# Designing a minibinder for a deazaflavin-dependent oxidoreductase

The target was a nitroreductase family deazaflavin-dependent oxidoreductase from Microbacteriaceae.

Target sequence: MPPIERMLADVTGGRMQISSVFVPSLILTTRGAKSGLARDTVLMYTADGYGRAIVAGTNWAAPSHPAWTYNLLAHPEAEITVRGRRYVVRASVIDGDARDRVWRHLESQWPEYRAYERDSGRTARLFLLTLVRKLHG

Starting binder: QNIFDKGDLTQKEIVKILRENEPEVIEIYKELVERIDEEMYESLSDESKKKFDALKKLLAGKDYGKSFFRLVPNMNLFILQVMVEQRR

Backbone model:
């Protein structure tokens, strides 16, 4: 068990109800745009219908785009892990007129989500991840 | 069947639970941050160190009502990212 997970269990003192409530998240595995090496990033996602989810490159309101967004632009097929199961997805960019509608959807699920974009001073990159196939093993 | 369904809880239900338990959530987060000692901090990736430093600043503030819904996803994603790093 990872040390941080053991620490969380100790801090919560068996208050599993709160300690087990995490935002919907996935591990995104991208191919490095320059290196070609696998890079894992944990992201919050918002469901957008069957086999579809939206991820936002808000990077904790940092002023630079997160690396995984550059990686997805260069290599739009990627792997995700959701609740311990691995999948191949394809990323497509959400741009233009669709951005405002997508932000309203994101904020309907998580309040003040677009504040990260405003605070970053940049336009956050938005991607639709579409399920391609499940991976075994 | 949809791999992106939350399963047990919707995001709205998660938000409700978090709002209803805000003082306890904040206390758990403060205690967790305090338990990360120098040895563990040094073991973090540079990116995770930056996230940890930012979380400490957020937790030092006094008005969590304005920042609570930024603090929760930031802390959640930090914990999960560190778990990924520690499993390598």
């Amino acid at each position: 068990m990872p040390p941080i997970e053991r620490m969380l269990a100790d801090v919560t003192g068996g208050r599993m109800q709160i300690s087990s409530v995490f935002v919907p998240s996935l591990i995104l595995t991208t191919r490095g745009a320059k290196s070609g090496l696998a890079r894992d990033t944990v992201l919050m996602y918002t469901a957008d219908g069957y086999g579809r989810a939206i991820v936002a490159g808000t990077n904790w309101a940092a002023p630079s785009h997160p690396a995984w967004t550059y990686n997805l632009l260069a290599h739009p097929e990627a792997e995700i892990t959701v609740r311990g199961r691995r999948y191949v997805v394809r990323a497509s960019v959400i741009d233009g007129d669709a951005r405002d509608r997508v932000w309203r959807h994101l904020e309907s699920q998580w309040p003040e989500y677009r504040a990260y974009e405003r605070d970053s001073g940049r336009t956050a990159r938005l991607f639709l991840l579409t399920l391609v196939r499940k991976l075994h093993g | 069947q949809n791999i992106f369904d939350k399963g047990d809880l919707t995001q709205k239900e998660i938000v409700k639970i978090l709002r209803e338990n805000e003082p306890e959530v904040i206390e758990i987060y403060k205690e967790l941050v305090e338990r990360i000692d120098e040895e563990m901090y040094e073991s973090l990736s540079d990116e995770s160190k930056k996230k940890f430093d930012a979380l400490k600043k957020l937790l030092a503030g006094k008005d969590y009502g304005k920042s609570f819904f930024r603090l929760v996803p930031n802390m959640n994603l930090f914990i999960l990212q560190v778990m990924v790093e520690q499993r390598r």

All structures and effects described here were predicted by computation, and none was measured in the laboratory.

## The binder's helix 4 and its neighbours

The first mutant changed the binder's Lys51 to His and Asn76 to Ser, and was predicted to bind more tightly than the starting design. His51, in helix 3, still lay against target Trp60. Ser76, in helix 4, kept the contacts with target Phe22 and Val23, including a hydrogen bond to the Val23 backbone. The new interactions arose elsewhere: binder Gln11 hydrogen-bonded to the backbone of target Tyr45, and binder Glu31 formed a salt bridge with target Arg15. This mutant became the incumbent, the design to beat.

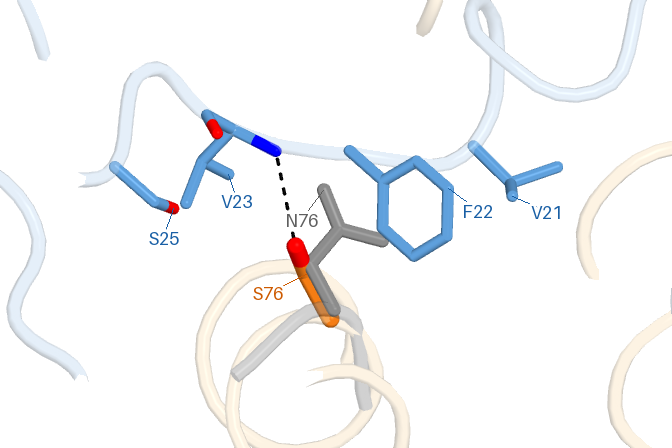
Asn76 to Ser beside target Phe22 and Val23, with the old side chain gray, the new one orange and target residues blue. These views use one predicted model apiece and draw its polar contacts as dashes; the description keeps to bonds found in a majority of the models.

With Glu24 to Asp and Leu80 to Thr, predicted binding was sharply reduced. In helix 1, Asp24 made a salt bridge with target Arg15 and touched Thr12, where glutamate had rested against Arg15 and Met16. Thr80, in helix 4, kept target Val42 but lost Phe22. The whole binder shifted and its Gln11 lost the Tyr45 bond, so the damage may not have been local.

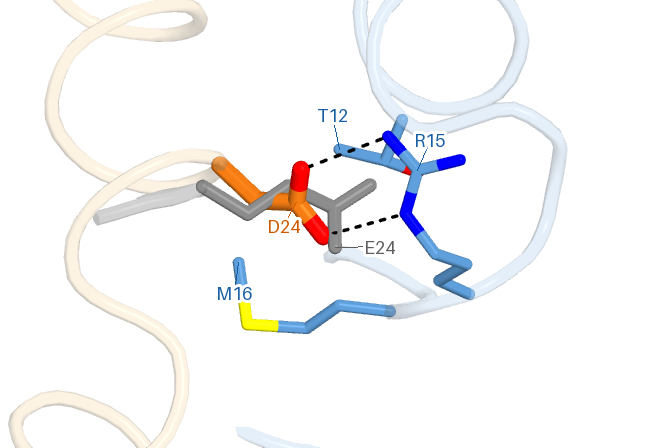
Glu24 to Asp near target Thr12, Arg15 and Met16, with the old binder laid onto the new pose.

Pairing Ile17 to Leu with Pro73 to Met was expected to reduce affinity. Position 17, in helix 1, had no stable target contact either way. In helix 4, Pro73 had sat against target Val23 and Trp110; methionine left them for Met44, Trp60, Tyr113 and Tyr116. Binder Arg70 lost its backbone hydrogen bond to target Tyr116, suggesting that the longer side chain disturbed its surroundings.

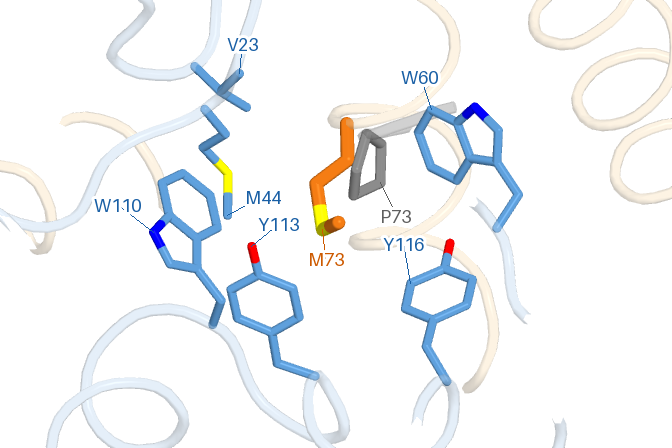
Pro73 to Met among target Val23, Trp60, Trp110 and Tyr116.

A mutant carrying Ile28 to Asn and Leu77 to Trp was predicted to bind more weakly. Ile28, in helix 1, had covered target Val11, Thr12, Arg15 and Met16; asparagine kept only Val11 and hydrogen-bonded to Ser19. Trp77, in helix 4, retained target Val42 and Trp60 and bonded to the Val42 backbone, but lost Leu43. The new hydrogen bonds apparently did not repay the lost nonpolar contact.

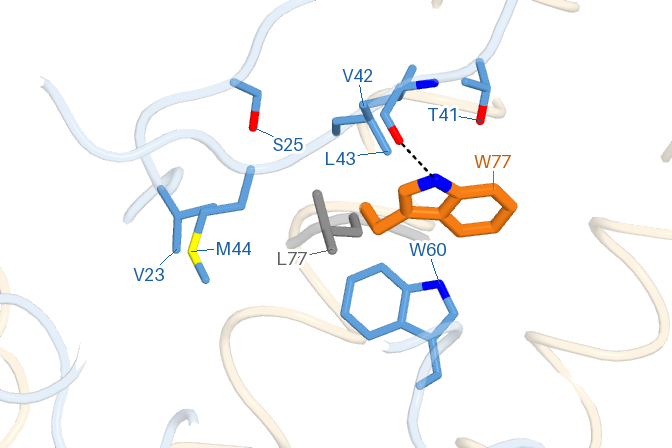
Leu77 to Trp beside target Val42, Leu43 and Trp60.

His51 to Leu with Met83 to Glu was predicted to diminish binding greatly. Leu51 still met target Trp60. Met83, late in helix 4, had touched target Ile4 and Glu5, whereas glutamate kept only Ile4. Repulsion from Glu5 was a plausible cause, although the binder's Glu31 also lost its salt bridge to target Arg15.

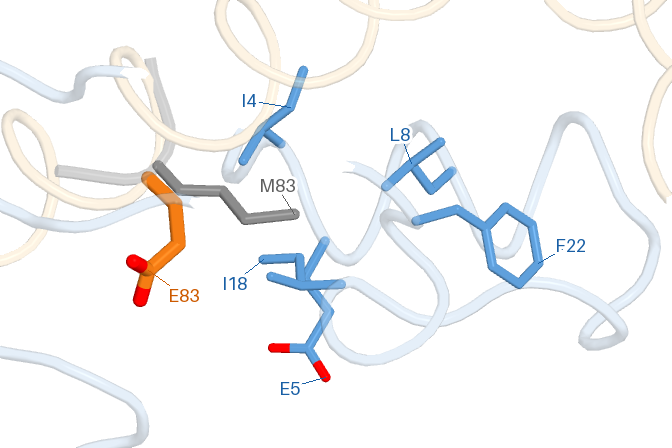
Met83 to Glu near target Ile4 and Glu5.

## Around target Phe22 and Val23

Predicted binding was reduced by Asp5 to Asn together with Ser76 to Tyr. In the N-terminal loop, Asn5 gained a backbone hydrogen bond to target Arg83. Tyr76 still touched target Val23 but lost both Phe22 and the hydrogen bond that serine and asparagine had made. The ring was probably too large to put its hydroxyl near that backbone.

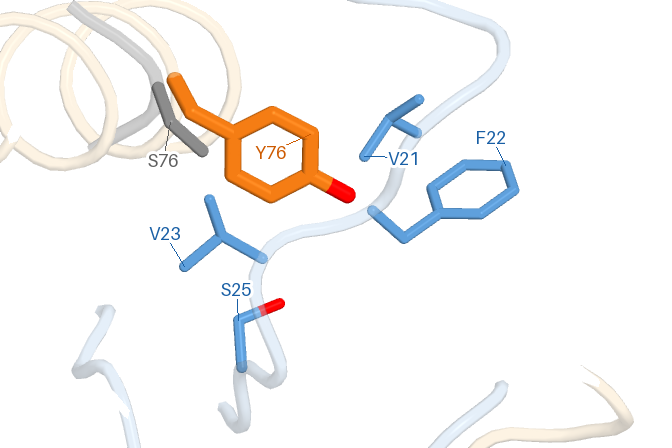
Ser76 to Tyr beside target Phe22 and Val23.

Lys6 to Phe, Glu38 to Lys and Pro73 to Gly were together expected to reduce affinity. Loop residue Lys6 had only grazed target Arg83, and Phe6 settled against Val23 and Pro24. Position 38, in helix 2, stayed out of steady contact. Gly73 merely brushed target Val23 and Trp110, so losing proline's compact nonpolar ring may have outweighed any gain.

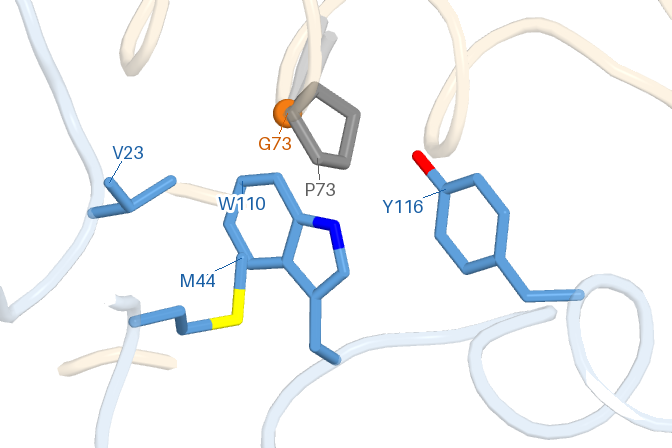
Pro73 to Gly near target Val23, Met44 and Trp110.

Leu77 to Ile combined with Met83 to Lys was predicted to boost binding. Ile77 kept leucine's partners, target Val42, Leu43 and Trp60, and added Val23 and Met44. Lys83 gave up target Ile4 but formed a salt bridge with Glu5, consistent with the poor showing of glutamate there. Binder Gln11 also gained a hydrogen bond to target Thr46. Either mutation could have helped, and both passed into the new incumbent.

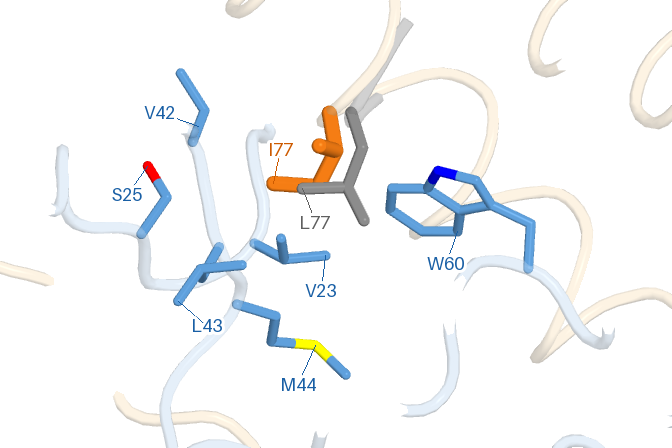
Leu77 to Ile among target Val23, Val42, Leu43, Met44 and Trp60.

The mutant with Glu27 to Asp and Ile79 to Leu was predicted to bind more weakly. Asp27, in helix 1, lost a marginal contact with target Arg15, while Leu79, in helix 4, met target Ile4 and Phe22 as isoleucine had. These small differences did not explain the result.

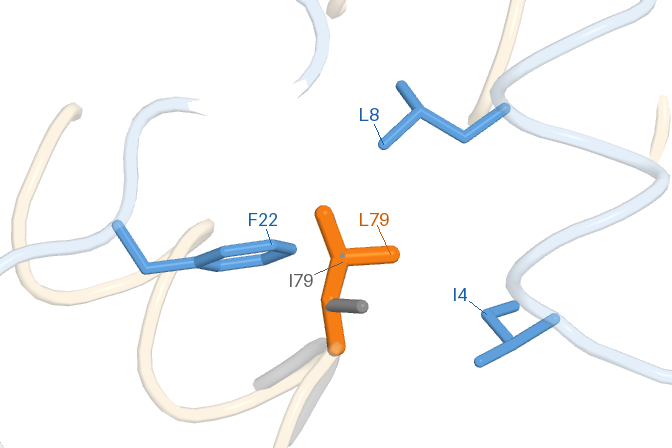
Ile79 to Leu beside target Ile4, Leu8 and Phe22.

Glu27 to Pro with Pro73 to Thr was expected to reduce affinity severely. Pro27 made no lasting target contact and, lacking a backbone NH, may have distorted helix 1. Thr73 lost target Met44 and Trp110 and scarcely reached Val23. Like methionine and glycine, it failed to reproduce proline's fit against Trp110.

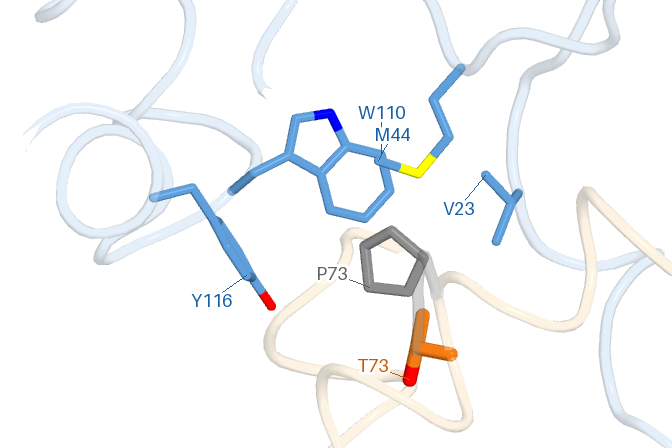
Pro73 to Thr near target Val23, Met44 and Trp110.

## The binder's N-terminal loop and helix 1

For Phe4 to Trp with Gln11 to Gly, predicted binding was drastically reduced. No reliable bound arrangement emerged, so the new contacts could not be read. Phe4 had nestled among target Tyr45, Ala47, Gly51, Arg52, Ala53 and Ile80. Gln11 had touched target Pro24, Gln109 and Trp110 and hydrogen-bonded to Tyr45 and Thr46. Tryptophan may have overfilled the first site, or glycine emptied the second and loosened the helix.

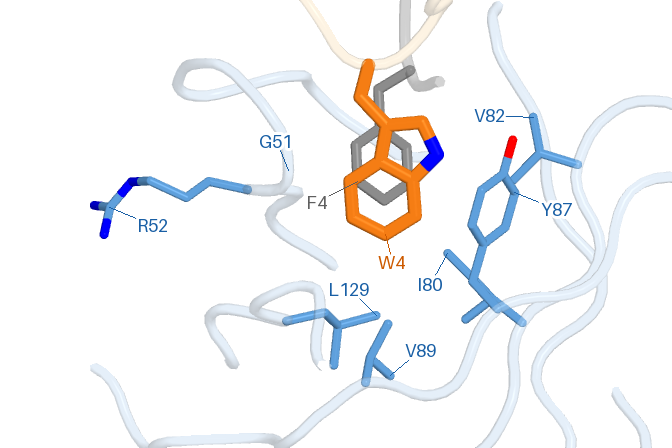
Phe4 to Trp near target Gly51, Arg52 and Ile80.

Two helix 1 mutations, Glu24 to Gln and Arg35 to Lys, were predicted to diminish binding. Neutral Gln24 touched target Met16 but lost Ile18 and the salt bridge to Arg15. Lys35 kept target Val11 and added Met7. The missing charge pair may have mattered, though binder Gln11 also lost its hydrogen bonds.

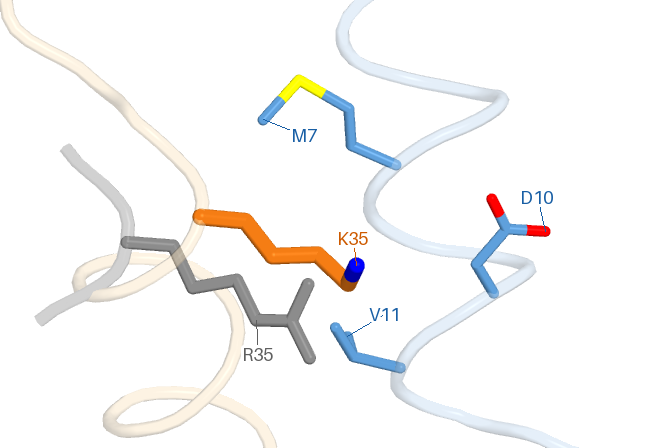
Arg35 to Lys beside target Met7, Asp10 and Val11.

Gln11 to Thr plus His51 to Ile left predicted binding essentially unchanged, and the incumbent stayed. Thr11 kept target Gln109 and Trp110 but lost Pro24 and the bonds to Tyr45 and Thr46. Ile51 lay against target Trp60 without the hydrogen bond histidine had by then acquired. These bonds thus seemed dispensable, unless new binder contacts with target Met1 and Pro2 compensated.

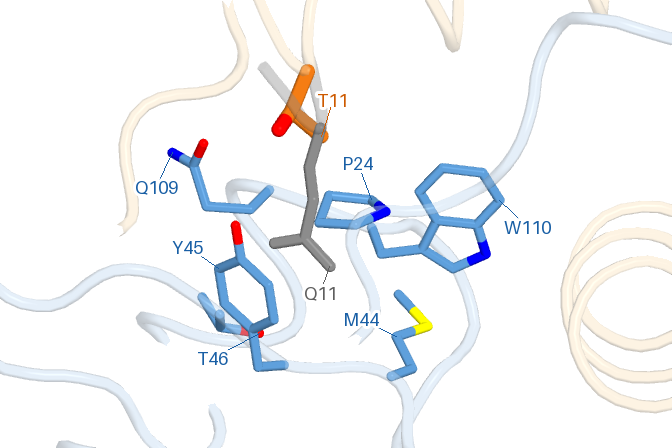
Gln11 to Thr among target Tyr45, Thr46, Gln109 and Trp110.

A mutant combining Asp8 to Arg, Gln11 to Lys and Glu24 to Gln was predicted to bind more weakly. Loop residue Asp8 had formed a salt bridge with target Arg83; arginine, now of like charge, only skimmed Val21. Lys11 left glutamine's site for target Ser108, Pro111 and the Glu107 backbone. Gln24 had no stable partner. The lost charge pairing at Arg83 and Arg15 probably contributed.

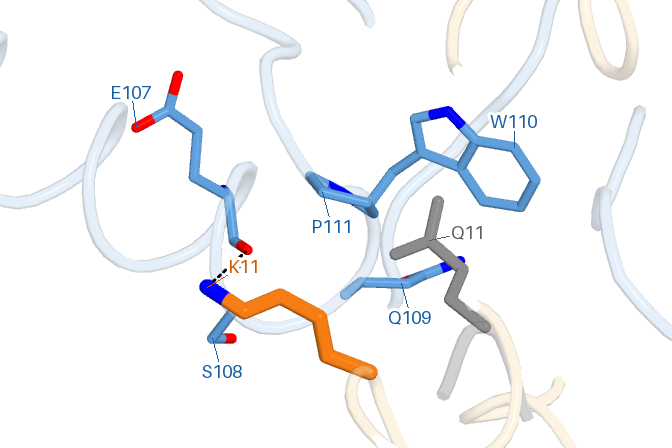
Gln11 to Lys near target Glu107, Ser108 and Pro111, with the old binder laid onto the new pose.

Lys6 to Asn, Val15 to Ala and Leu80 to Gln were jointly expected to enhance affinity. Asn6 rested against target Pro24, and the backbone bond to target Arg83 passed from binder position 6 to Asp5. Ala15 kept target Trp110 but released Pro111, while binder Lys12 gained a backbone-to-backbone hydrogen bond with target Gln109. Perhaps the smaller alanine let helix 1 sit closer. Gln80 kept target Val42 and lost Phe22, as threonine had, so that loss alone was unlikely to explain the earlier drop. All three mutations entered the incumbent.

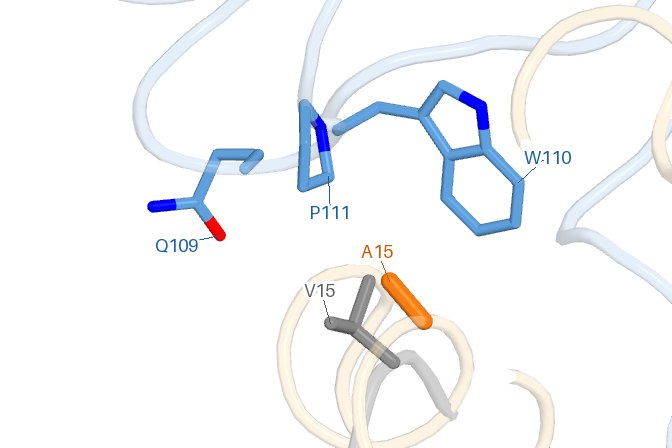
Val15 to Ala beside target Gln109, Trp110 and Pro111.

With Gln11 to Ser and Gln86 to Ile, predicted binding was reduced. Ser11 kept target Pro24 and hydrogen-bonded to Gln109, but lost Tyr45, Thr46 and Trp110. At the end of helix 4, Gln86 had touched target Pro3 and Ile4 and bonded to the Ile4 backbone. Isoleucine, whose side chain cannot make that bond, held no steady contact.

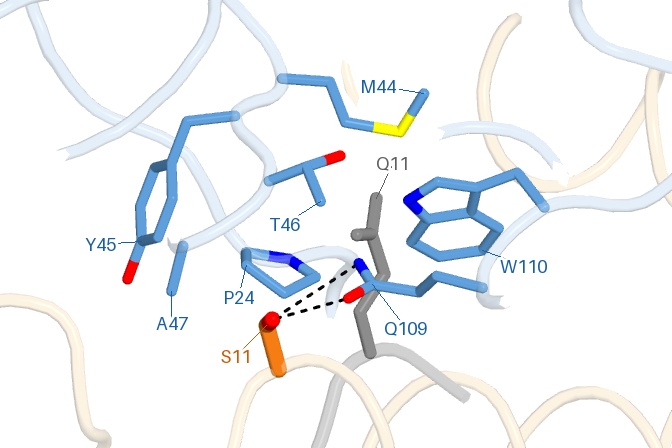
Gln11 to Ser near target Pro24, Thr46, Gln109 and Trp110.

## The whole interface

The best design carried Asn6, Ala15, His51, Ser76, Ile77, Gln80 and Lys83. It was predicted to bind far more tightly than the starting design, with a confidently modelled interface.

Final binder: QNIFDNGDLTQKEIAKILRENEPEVIEIYKELVERIDEEMYESLSDESKKHFDALKKLLAGKDYGKSFFRLVPNMSIFIQQVKVEQRR

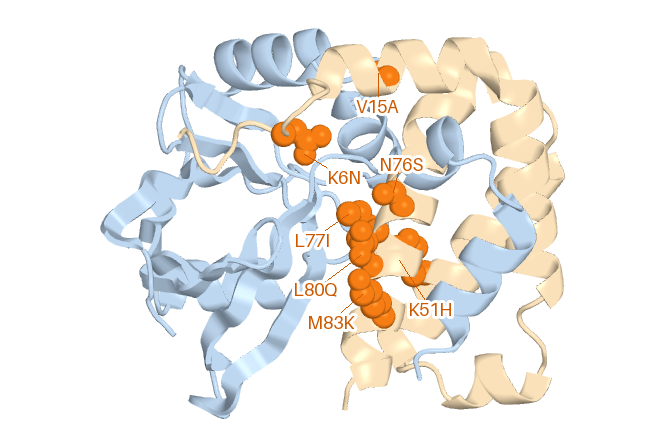
The final complex, with the target pale blue, the binder pale orange and side chains that differ from the start as orange spheres.

Because mutations were always made in groups, individual preferences remained inferences. Along helix 4, the predictions favored compact Pro73 against target Met44 and Trp110, a small polar residue at 76 for the Val23 backbone, and aliphatic Ile77 against target Val42 to Met44. Farther along, they favored a positive charge at 83 opposite target Glu5, and Gln86 bonding to the target Ile4 backbone.

Elsewhere on the binder, they favored keeping Phe4 in its pocket near target Tyr45 and Ile80, Gln or Thr at 11 and a small residue at 15 against target Trp110, and nonpolar Ile28 over target Val11. Acidic residues appeared to suit target Arg15 and Arg83. The predictions argued against aromatic bulk at 76 or 77, an acid at 83, replacing Pro73, proline within helix 1, and enlarging Phe4 while removing the side chain at 11.